# Mutations in a nanobody designed against ribonuclease VapC

The target is ribonuclease VapC from Acidobacteriota.

Target sequence: MILPDVNILLYAHDENSEFHAVASAWLKSVLSTEQVFFSWHTITGFLRIITNHRVSANPLTIVQAVEIVESWLEPDNSHLISLEKKNWPLFSAMLTDGQASGNLVMDAHLAAMAASSGAILASTDRDFLRFSGIKVINPIKDVN

Starting nanobody, numbered sequentially along the chain: EVQLVESGGGLVQAGGSLRLSCVASGIDISEHVMAWYRQPPGNERDWVATIFRTYTDYADSVKGRFTVSRDNAKNTLYLQMNSLEPEDTATYYCWDWDNDIWGQGTLVTVSS

Predicted structure:
Amino acid sequence: MILPDVNILLYAHDENSEFHAVASAWLKSVLSTEQVFFSWHTITGFLRIITNHRVSANPLTIVQAVEIVESWLEPDNSHLISLEKKNWPLFSAMLTDGQASGNLVMDAHLAAMAASSGAILASTDRDFLRFSGIKVINPIKDVN
Amino acid sequence: EVQLVESGGGLVQAGGSLRLSCVASGIDISEHVMAWYRQPPGNERDWVATIFRTYTDYADSVKGRFTVSRDNAKNTLYLQMNSLEPEDTATYYCWDWDNDIWGQGTLVTVSS
């Protein structure tokens, strides 16, 4: 079970990136072989960045970006998940134990999603080491 | 007061290197989409590089030569510029996309 962070999804669909080939191949493999989890925050983060012409040389159109997200969600082994009220103790523990204030709150949310679903968090970000009770892999460095 | 302050610009010969810094104060930039732009003399600002957490992207003209990075402990964004060419001559700006805040710029001059 895999929960991809937004950075991996950006690399997988940014043809300008030097990591595009590795991230794209990894995501394609995971979508065909694993239970894959997406959050609304990861999807909106992807859409926000991949379509922004001021921070990319070759931004996607919103139509192209929507089609990509549809392709992630079409397989039966793909799941769109969110935290529920019963998960508040887990999320609040991630926030306090990880000292995740300000902009790090979104990291704690993703960590709580991974912990609640039992998924491995796939990210290039070492800041997730602040959260206990989750497993993190880096698809860019950990591939082979 | 919220500020971005660039430094590290100067005169350098072609083939040389410089490292630019952008120090943020009054805000924490660690989770922001940050960018470097440059404005060549008499021209518009052009996008150079973007960083979001560990995700990076580069303009074709600088790919392989420039590296954007940040140090969250120092609340600082960096641009390492290698193999500089006269065409890289510009005022370089850092930009916080999330807050729409620009720095004042630092001048880089590359002589042949």
């Amino acid at each position: 079970m895999i929960l991809p962070d937004v950075n991996i999804l950006l690399y997988a669909h940014d043809e300008n990136s030097e990591f595009h080939a590795v991230a794209s191949a990894w995501l394609k493999s995971v979508l065909s072989t694993e239970q894959v989890f997406f959050s609304w925050h990861t999807i909106t983060g992807f859409l926000r960045i991949i379509t922004n012409h001021r921070v990319s040389a070759n931004p996607l159109t919103i139509v192209q970006a929507v089609e990509i997200v549809e392709s992630w969600l079409e397989p039966d082994n793909s799941h769109l998940i969110s935290l529920e009220k019963k998960n508040w103790p887990l999320f609040s523990a991630m926030l306090t134990d990880g000292q995740a204030s300000g902009n790090l709150v979104m990291d704690a949310h993703l960590a709580a999603m991974a912990a609640s679903s039992g998924a491995i968090l796939a990210s290039t970000d070492r800041d997730f080491l602040r959260f206990s009770g989750i497993k993190v892999i880096n698809p860019i460095k950990d591939v082979n | 007061e919220v500020q971005l302050v660039e430094s590290g610009g100067g005169l350098v010969q072609a083939g040389g290197s410089l490292r630019l810094s952008c120090v943020a104060s009054g805000i924490d930039i660690s989770e922001h989409v940050m960018a470097w732009y440059r404005q060549p003399p008499g021209n518009e600002r052009d996008w150079v590089a973007t960083i979001f957490r560990t995700y990076t992207d580069y303009a074709d003209s600088v790919k392989g030569r420039f590296t954007v990075s940040r140090d969250n402990a120092k609340n600082t964004l960096y641009l390492q510029m290698n193999s500089l060419e006269p065409e890289d001559t510009a005022t370089y700006y850092c930009w916080d996309w999330d807050n729409d805040i620009w720095g004042q710029g630092t001048l880089v001059t590359v002589s042949s």

All structures and binding effects described here are computed predictions, not measurements.

## CDR3 and the target's Arg48

The first candidate is D98R, in CDR3, where the binder's Asp98 forms a salt bridge with the target's Arg48. The binder bearing D98R is predicted to underperform the starting design by a wide margin. It cannot be placed reliably on the target, probably because an attractive ion pair has become two opposed positive charges. The starting design remains the running best.

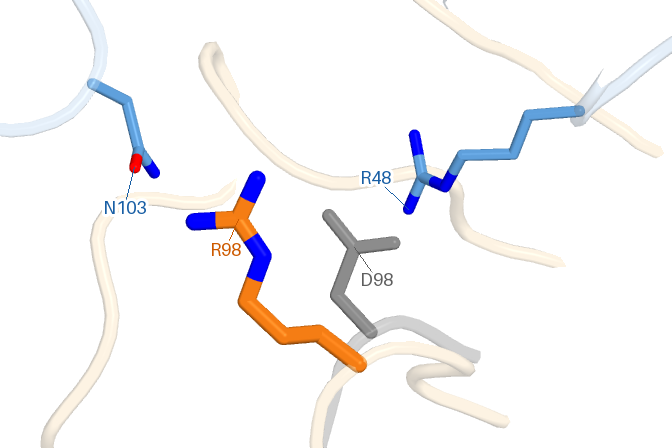
D98R laid onto the earlier pose near the target's Arg48 and Asn103, with the old side chain gray, the new one orange and target residues blue. These views use one predicted model apiece and draw its polar contacts as dashes; the discussion ignores those that don't recur across predictions.

## CDR2 and CDR3 across the target's surface

F52R/W95Y replaces the binder's Phe52 in CDR2, which rests against the target's Val6 and Ile49, and Trp95 in CDR3, which lies along the target's Arg54. Predicted binding suffers, and the pair is dropped. The binding mode becomes uncertain. A charged arginine seems ill suited to a hydrophobic patch, but the smaller ring at position 95 could also be responsible.

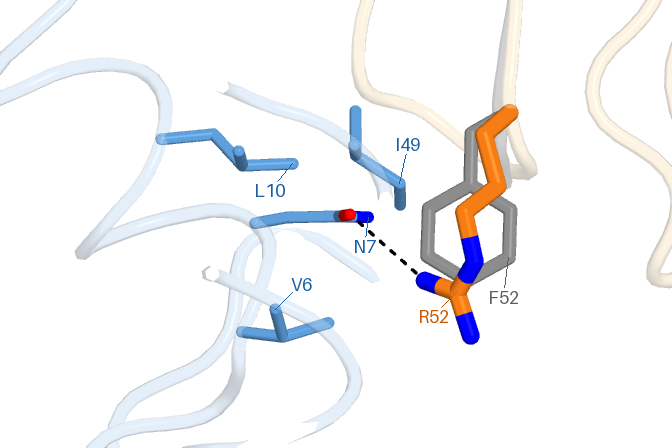
F52R beside the target's Val6, Asn7, Leu10 and Ile49.

The binder is next altered by T50D/Y55F, both in CDR2. Its Thr50 touches the target's Val55 and hydrogen-bonds to that residue's backbone, while its Tyr55 covers the target's Asn7, Leu10 and Tyr11 and hydrogen-bonds to Asp14. The modelled grip is greatly loosened, and neither mutation is kept. No dependable complex emerges. Burying a carboxylate and removing the tyrosine hydroxyl are both plausible costs, which this candidate cannot separate.

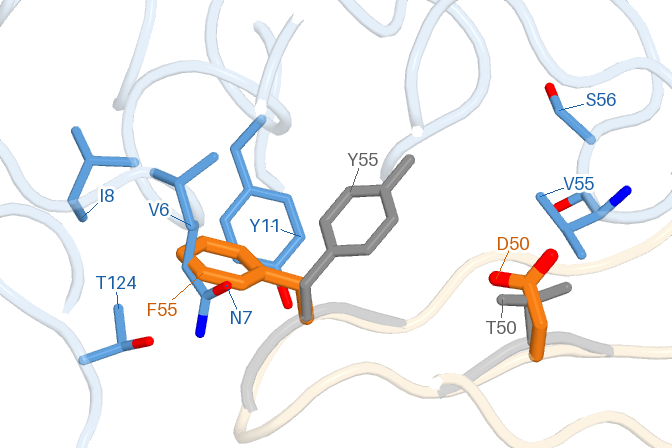
T50D/Y55F laid onto the earlier pose, with target residues including Asn7, Tyr11, Val55 and Ser56.

T50I changes only the binder's Thr50, the hydrogen-bond partner of the target's Val55 backbone. Under T50I, predicted binding is much worse, so threonine stays. The variant has no well-defined position on the target. Isoleucine is bulkier and lacks a hydroxyl, and together with the aspartate result this suggests that the site prefers a small, neutral, polar side chain.

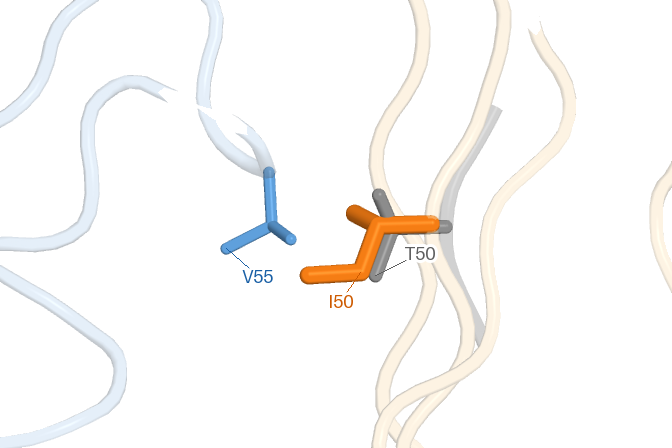
T50I next to the target's Val55.

T56M/W95E mutates the binder's Thr56 in CDR2, whose backbone hydrogen-bonds to the target's Tyr11, and Trp95, which lies against the target's Arg54. Its computed binding is judged worse than that of the running best, and it is set aside. Its placement is unresolved. Glutamate might be expected to suit an arginine, yet both candidates lacking Trp95 fare worse. The broad indole ring may matter, although each candidate carries a second mutation.

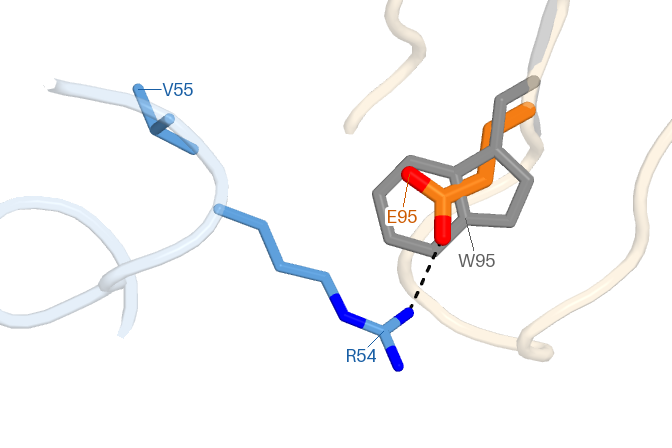
W95E beside the target's Arg54 and Val55.

## CDR2 and CDR1 at the acidic cluster and the Tyr11 patch

R53P removes the binder's Arg53, a CDR2 residue that forms salt bridges with the target's Asp5, Asp107 and Asp125 and touches Phe128. This binder is predicted to fall far short of the running best and is discarded. No trustworthy arrangement is found for it. Proline offers the acidic cluster no countercharge and may also distort the loop.

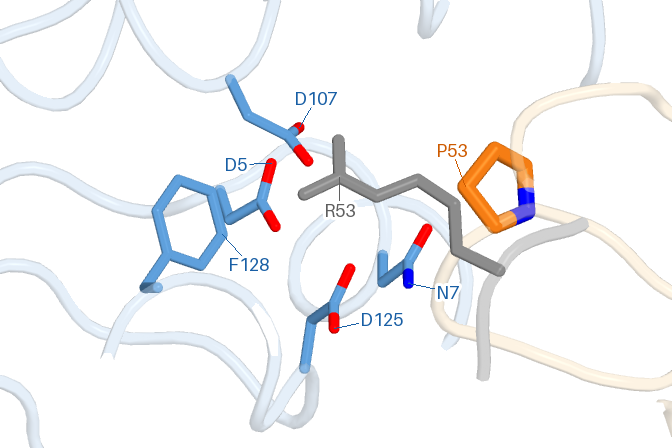
R53P laid onto the earlier pose, facing the target's Asp5, Asp107, Asp125 and Phe128.

Y55W enlarges the binder's Tyr55, which sits on the target's Asn7, Leu10 and Tyr11 and hydrogen-bonds to Asp14. Predicted binding improves, and this candidate becomes the running best. Tryptophan retains the target's Leu10, Tyr11 and the Asp14 hydrogen bond, leaves Asn7, and reaches Ile49 and Ser56. Elsewhere, the binder's Ser30 gains a hydrogen bond to the target's Asn103. The indole probably covers more hydrophobic surface while still supplying a donor.

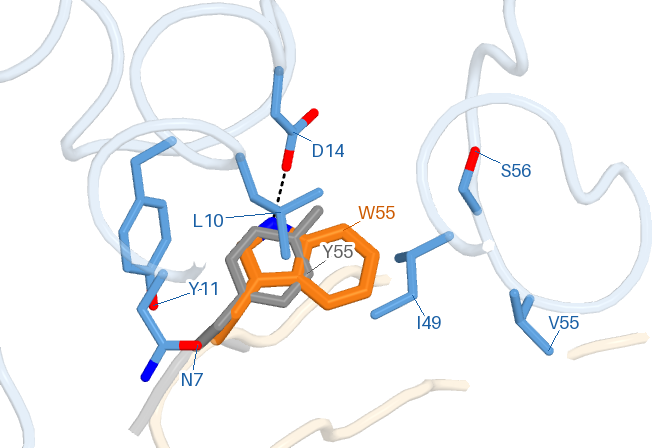
Y55W among the target's Leu10, Tyr11, Asp14, Ile49 and Ser56.

The binder is then altered by E31K in CDR1, where its Glu31 touches the target's Asn103 and lies near the similarly charged Asp107. Its computed grip tightens, and Lys31 is carried forward. The lysine keeps the contact with Asn103 and forms salt bridges with the target's Asp107, Asp125 and Asp127. The binder's Trp55 also picks up the target's Asn7. Turning repulsion into attraction is the likely source of the gain.

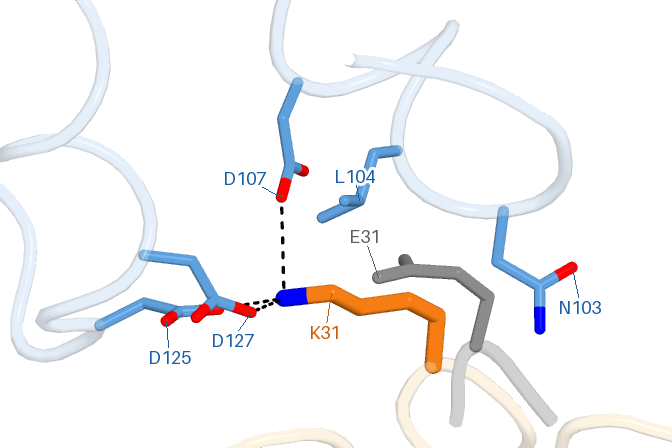
E31K with the target's Asn103, Asp107, Asp125 and Asp127.

W55L replaces the binder's Trp55, now in contact with the target's Asn7, Leu10, Tyr11 and Ile49 and hydrogen-bonded to Asp14. Under W55L, binding is expected to be far worse, and tryptophan is retained. The complex can no longer be modelled with confidence. Hydrophobicity alone appears insufficient, since leucine lacks both the flat ring and the donor that tyrosine and tryptophan share.

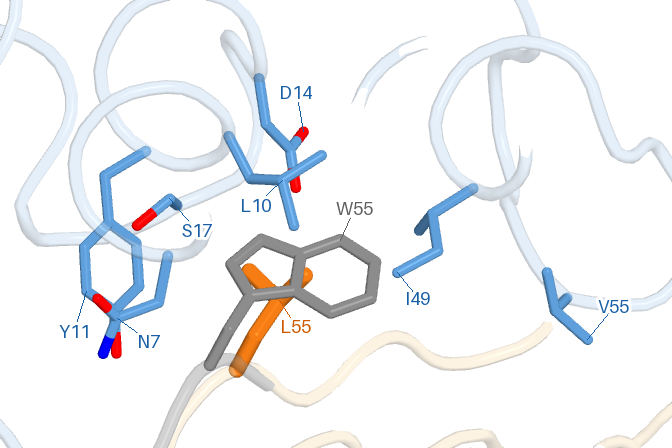
W55L near the target's Asn7, Leu10, Tyr11, Asp14 and Ile49.

## CDR2 along the target's loops

D57T changes the binder's Asp57, which hydrogen-bonds to the target's Asn16 and Ala57 backbone but sits close to the negative Asp14. Its predicted binding is judged better, making it the running best. Threonine gives up those bonds, instead hydrogen-bonding to the target's Asp14 and touching Ser56. The binder's Trp55 settles against Asp14, and its Asp60 gains a hydrogen bond to Asn16 as Lys63 loses one. A compact hydroxyl group probably helps by replacing a repulsive neighbor with a partner.

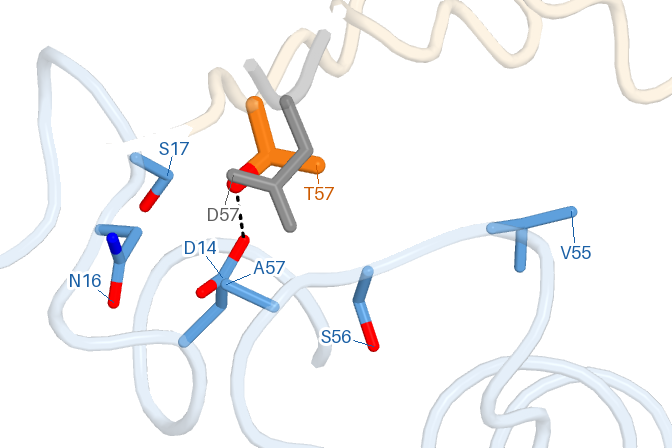
D57T beside the target's Asp14, Asn16, Ser56 and Ala57.

T57Y puts a larger residue in place of the binder's Thr57, which bonds to the target's Asp14 and touches Ser56. The binder bearing T57Y is predicted to underperform the running best severely, so Thr57 stays. Tyrosine contacts the target's Asp14, Asn16 and Ser56 but lacks the hydrogen bond. Although the binder's Phe52 gains a backbone bond to the target's Asn7, its Tyr58 and Asp60 lose their bonds to Asn16 and its Trp55 stops pressing on Asp14. The ring seems too bulky for this site.

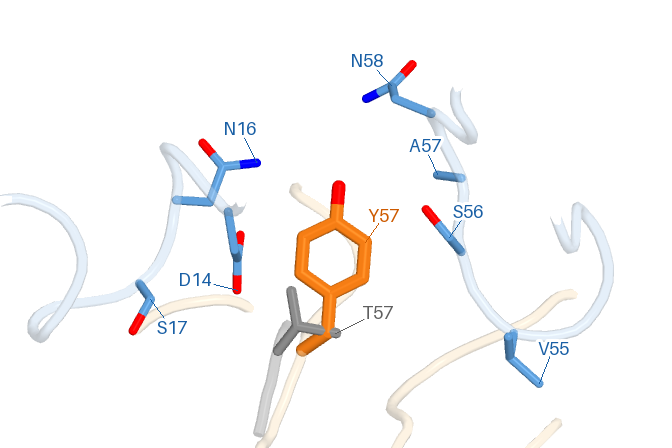
T57Y against the target's Asp14, Asn16 and Ser56.

T54V swaps a hydroxyl for a methyl group at the binder's Thr54, which hydrogen-bonds to the target's Asn7 and Thr124 and, through its backbone, to Tyr11. Modelled binding suffers, and the mutation is dropped. Valine touches the target's Asn7, Thr124 and Asp125 and keeps the backbone bond, but both side-chain bonds disappear, as does the bond from the binder's Thr56 backbone to Tyr11. Because the two residues are similar in shape, the hydroxyl is probably what matters.

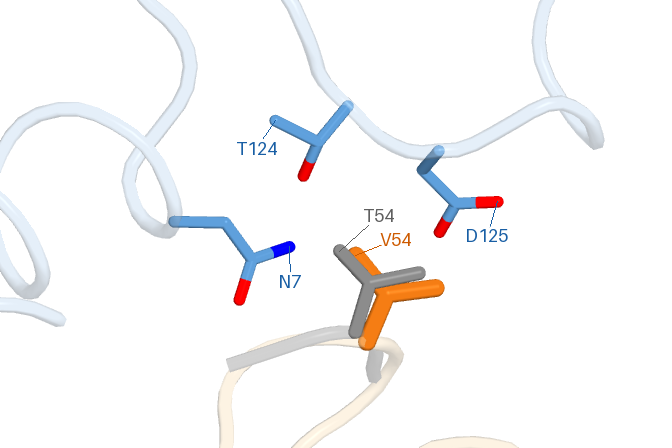
T54V near the target's Asn7, Thr124 and Asp125.

## CDR3 and CDR1 around the target's Arg48 and Val55

The binder is altered by W97L/D98E in CDR3. Its Trp97 rests on the target's Arg48, Asn52 and Val55, and its Asp98 pairs with Arg48. The predicted grip is tightened, and both mutations enter the running best. Leu97 only grazes the tryptophan's former partners, while Glu98 preserves the salt bridge. The binder's Trp95 now reaches the target's Val55, and its Asp100 pairs with the target's Arg54. The loop may settle more favorably, but neither mutation can be credited individually.

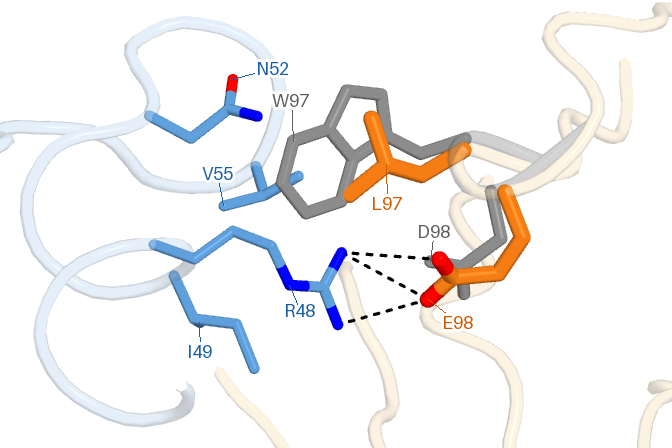
W97L/D98E with the target's Arg48, Ile49, Asn52 and Val55.

H32D/V33G changes two CDR1 residues of the binder: His32, by now only brushing the target's Asn103, and Val33, which contacts the target's Ile49 and Val55. Under H32D/V33G, computed binding is better, and the pair is carried forward. Neither new residue keeps a lasting contact with the target. The binder's Ser30 and framework Trp47 gain hydrogen bonds to the target's Asn103 and Val55 backbone, respectively, while a few contacts elsewhere lapse, including the bond from its Asp60 to Asn16. These shifts do not clearly explain the improvement.

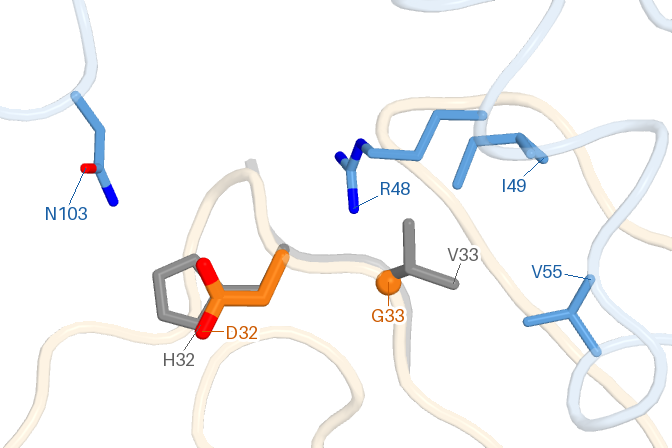
H32D/V33G near the target's Ile49, Val55 and Asn103.

## The acidic cluster and the target's Asn103

R53E reverses the charge of the binder's Arg53, whose salt bridge at this stage is with the target's Asp107. Its predicted binding is judged worse than that of the running best, and arginine is kept. Glutamate lies close to the target's Asp5, Asp107 and Asp125, and the binder's Thr56 loses a hydrogen bond to the target's Tyr11. Repulsion is the likely cause, and both replacements of Arg53 point to a preference for positive charge.

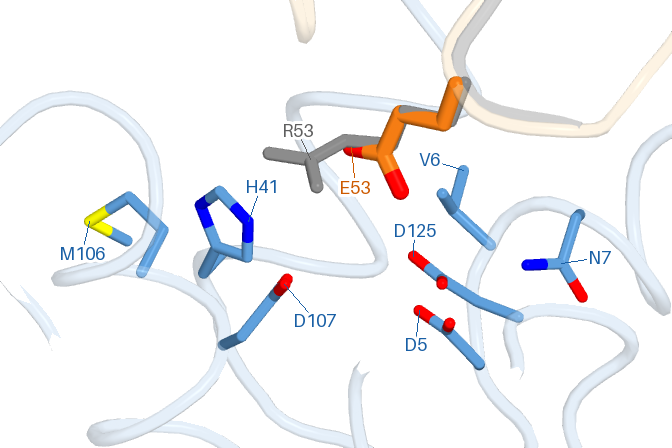
R53E facing the target's Asp5, Asp107 and Asp125.

S30T adds a methyl group to the binder's Ser30, a CDR1 residue hydrogen-bonded to the target's Asn103. The binder bearing S30T is predicted to perform about like the running best, which stays in place. Threonine makes only faint contact with Asn103, suggesting that this hydrogen bond contributes little.

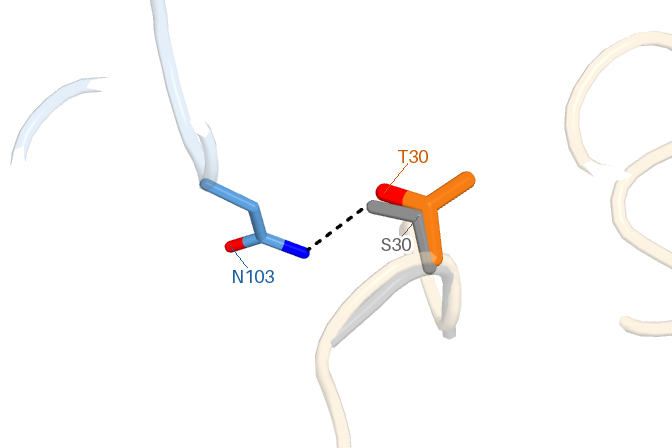
S30T beside the target's Asn103.

K31G/F52N replaces the binder's Lys31, which touches the target's Asn103 and pairs with Asp107, Asp125 and Asp127, and its Phe52, which covers the target's Val6, Leu10 and Ile49. Predicted binding suffers greatly, and neither mutation is kept. The variant finds no reliable seat on the target. It gives up both a countercharge and a hydrophobic contact, and either loss could account for the result.

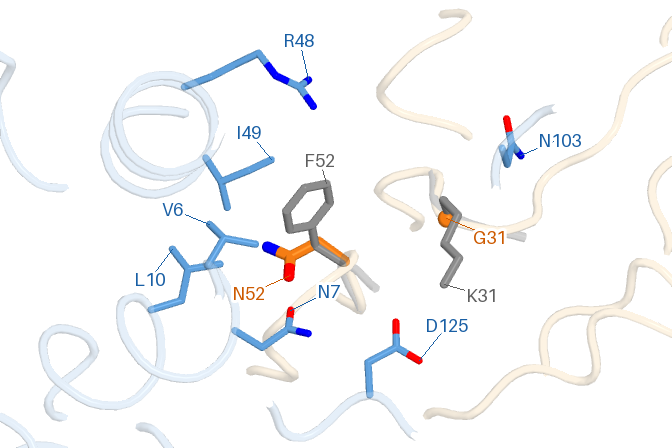
K31G/F52N laid onto the earlier pose, with target residues including Val6, Leu10, Ile49, Asn103 and Asp125.

## The complete interface

The best design overall carries E31K/H32D/V33G/Y55W/D57T/W97L/D98E. It is predicted to bind far better than the starting nanobody, and its interface is modelled with confidence.

Final sequence: EVQLVESGGGLVQAGGSLRLSCVASGIDISKDGMAWYRQPPGNERDWVATIFRTWTTYADSVKGRFTVSRDNAKNTLYLQMNSLEPEDTATYYCWDLENDIWGQGTLVTVSS

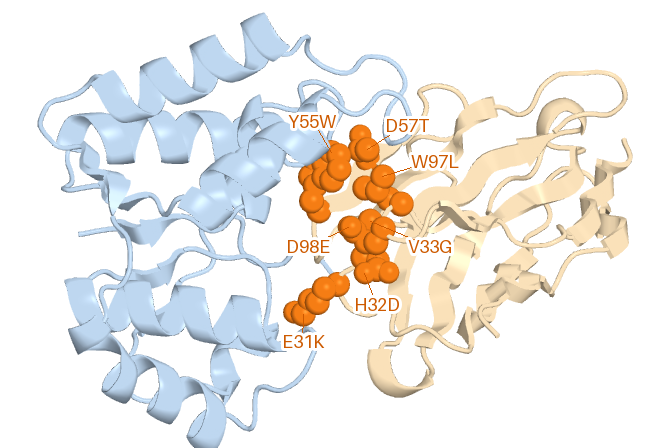
The whole final complex, with the target pale blue, the binder pale orange and side chains that differ from the start shown as orange spheres.

The predictions favor charges matched to each region of the target. The acidic cluster around its Asp107, Asp125 and Asp127 suits lysine at binder position 31 and arginine at 53. Its Arg48 suits an acidic residue at binder position 98, and its Arg54 accepts the binder's Asp100.

The target's Leu10, Tyr11 and Ile49 favor a large aromatic residue at binder position 55 that can also donate a hydrogen bond to Asp14, with tryptophan the best of those tried. The binder's Phe52 and Trp95 also appear worth keeping, although they are only mutated in pairs with other residues. Threonine is favored at binder positions 50, 54 and 57, where it bonds to the target's Val55 backbone, to Asn7 and Thr124, and to Asp14, respectively. Binder positions 30, 32, 33 and 97 seem more tolerant.

The predictions disfavor like charges facing the acidic cluster, Asp14 or Arg48. On the binder, they also argue against proline at 53, leucine at 55, a bulky ring at 57, and nonpolar substitutes for the threonines at 50 and 54.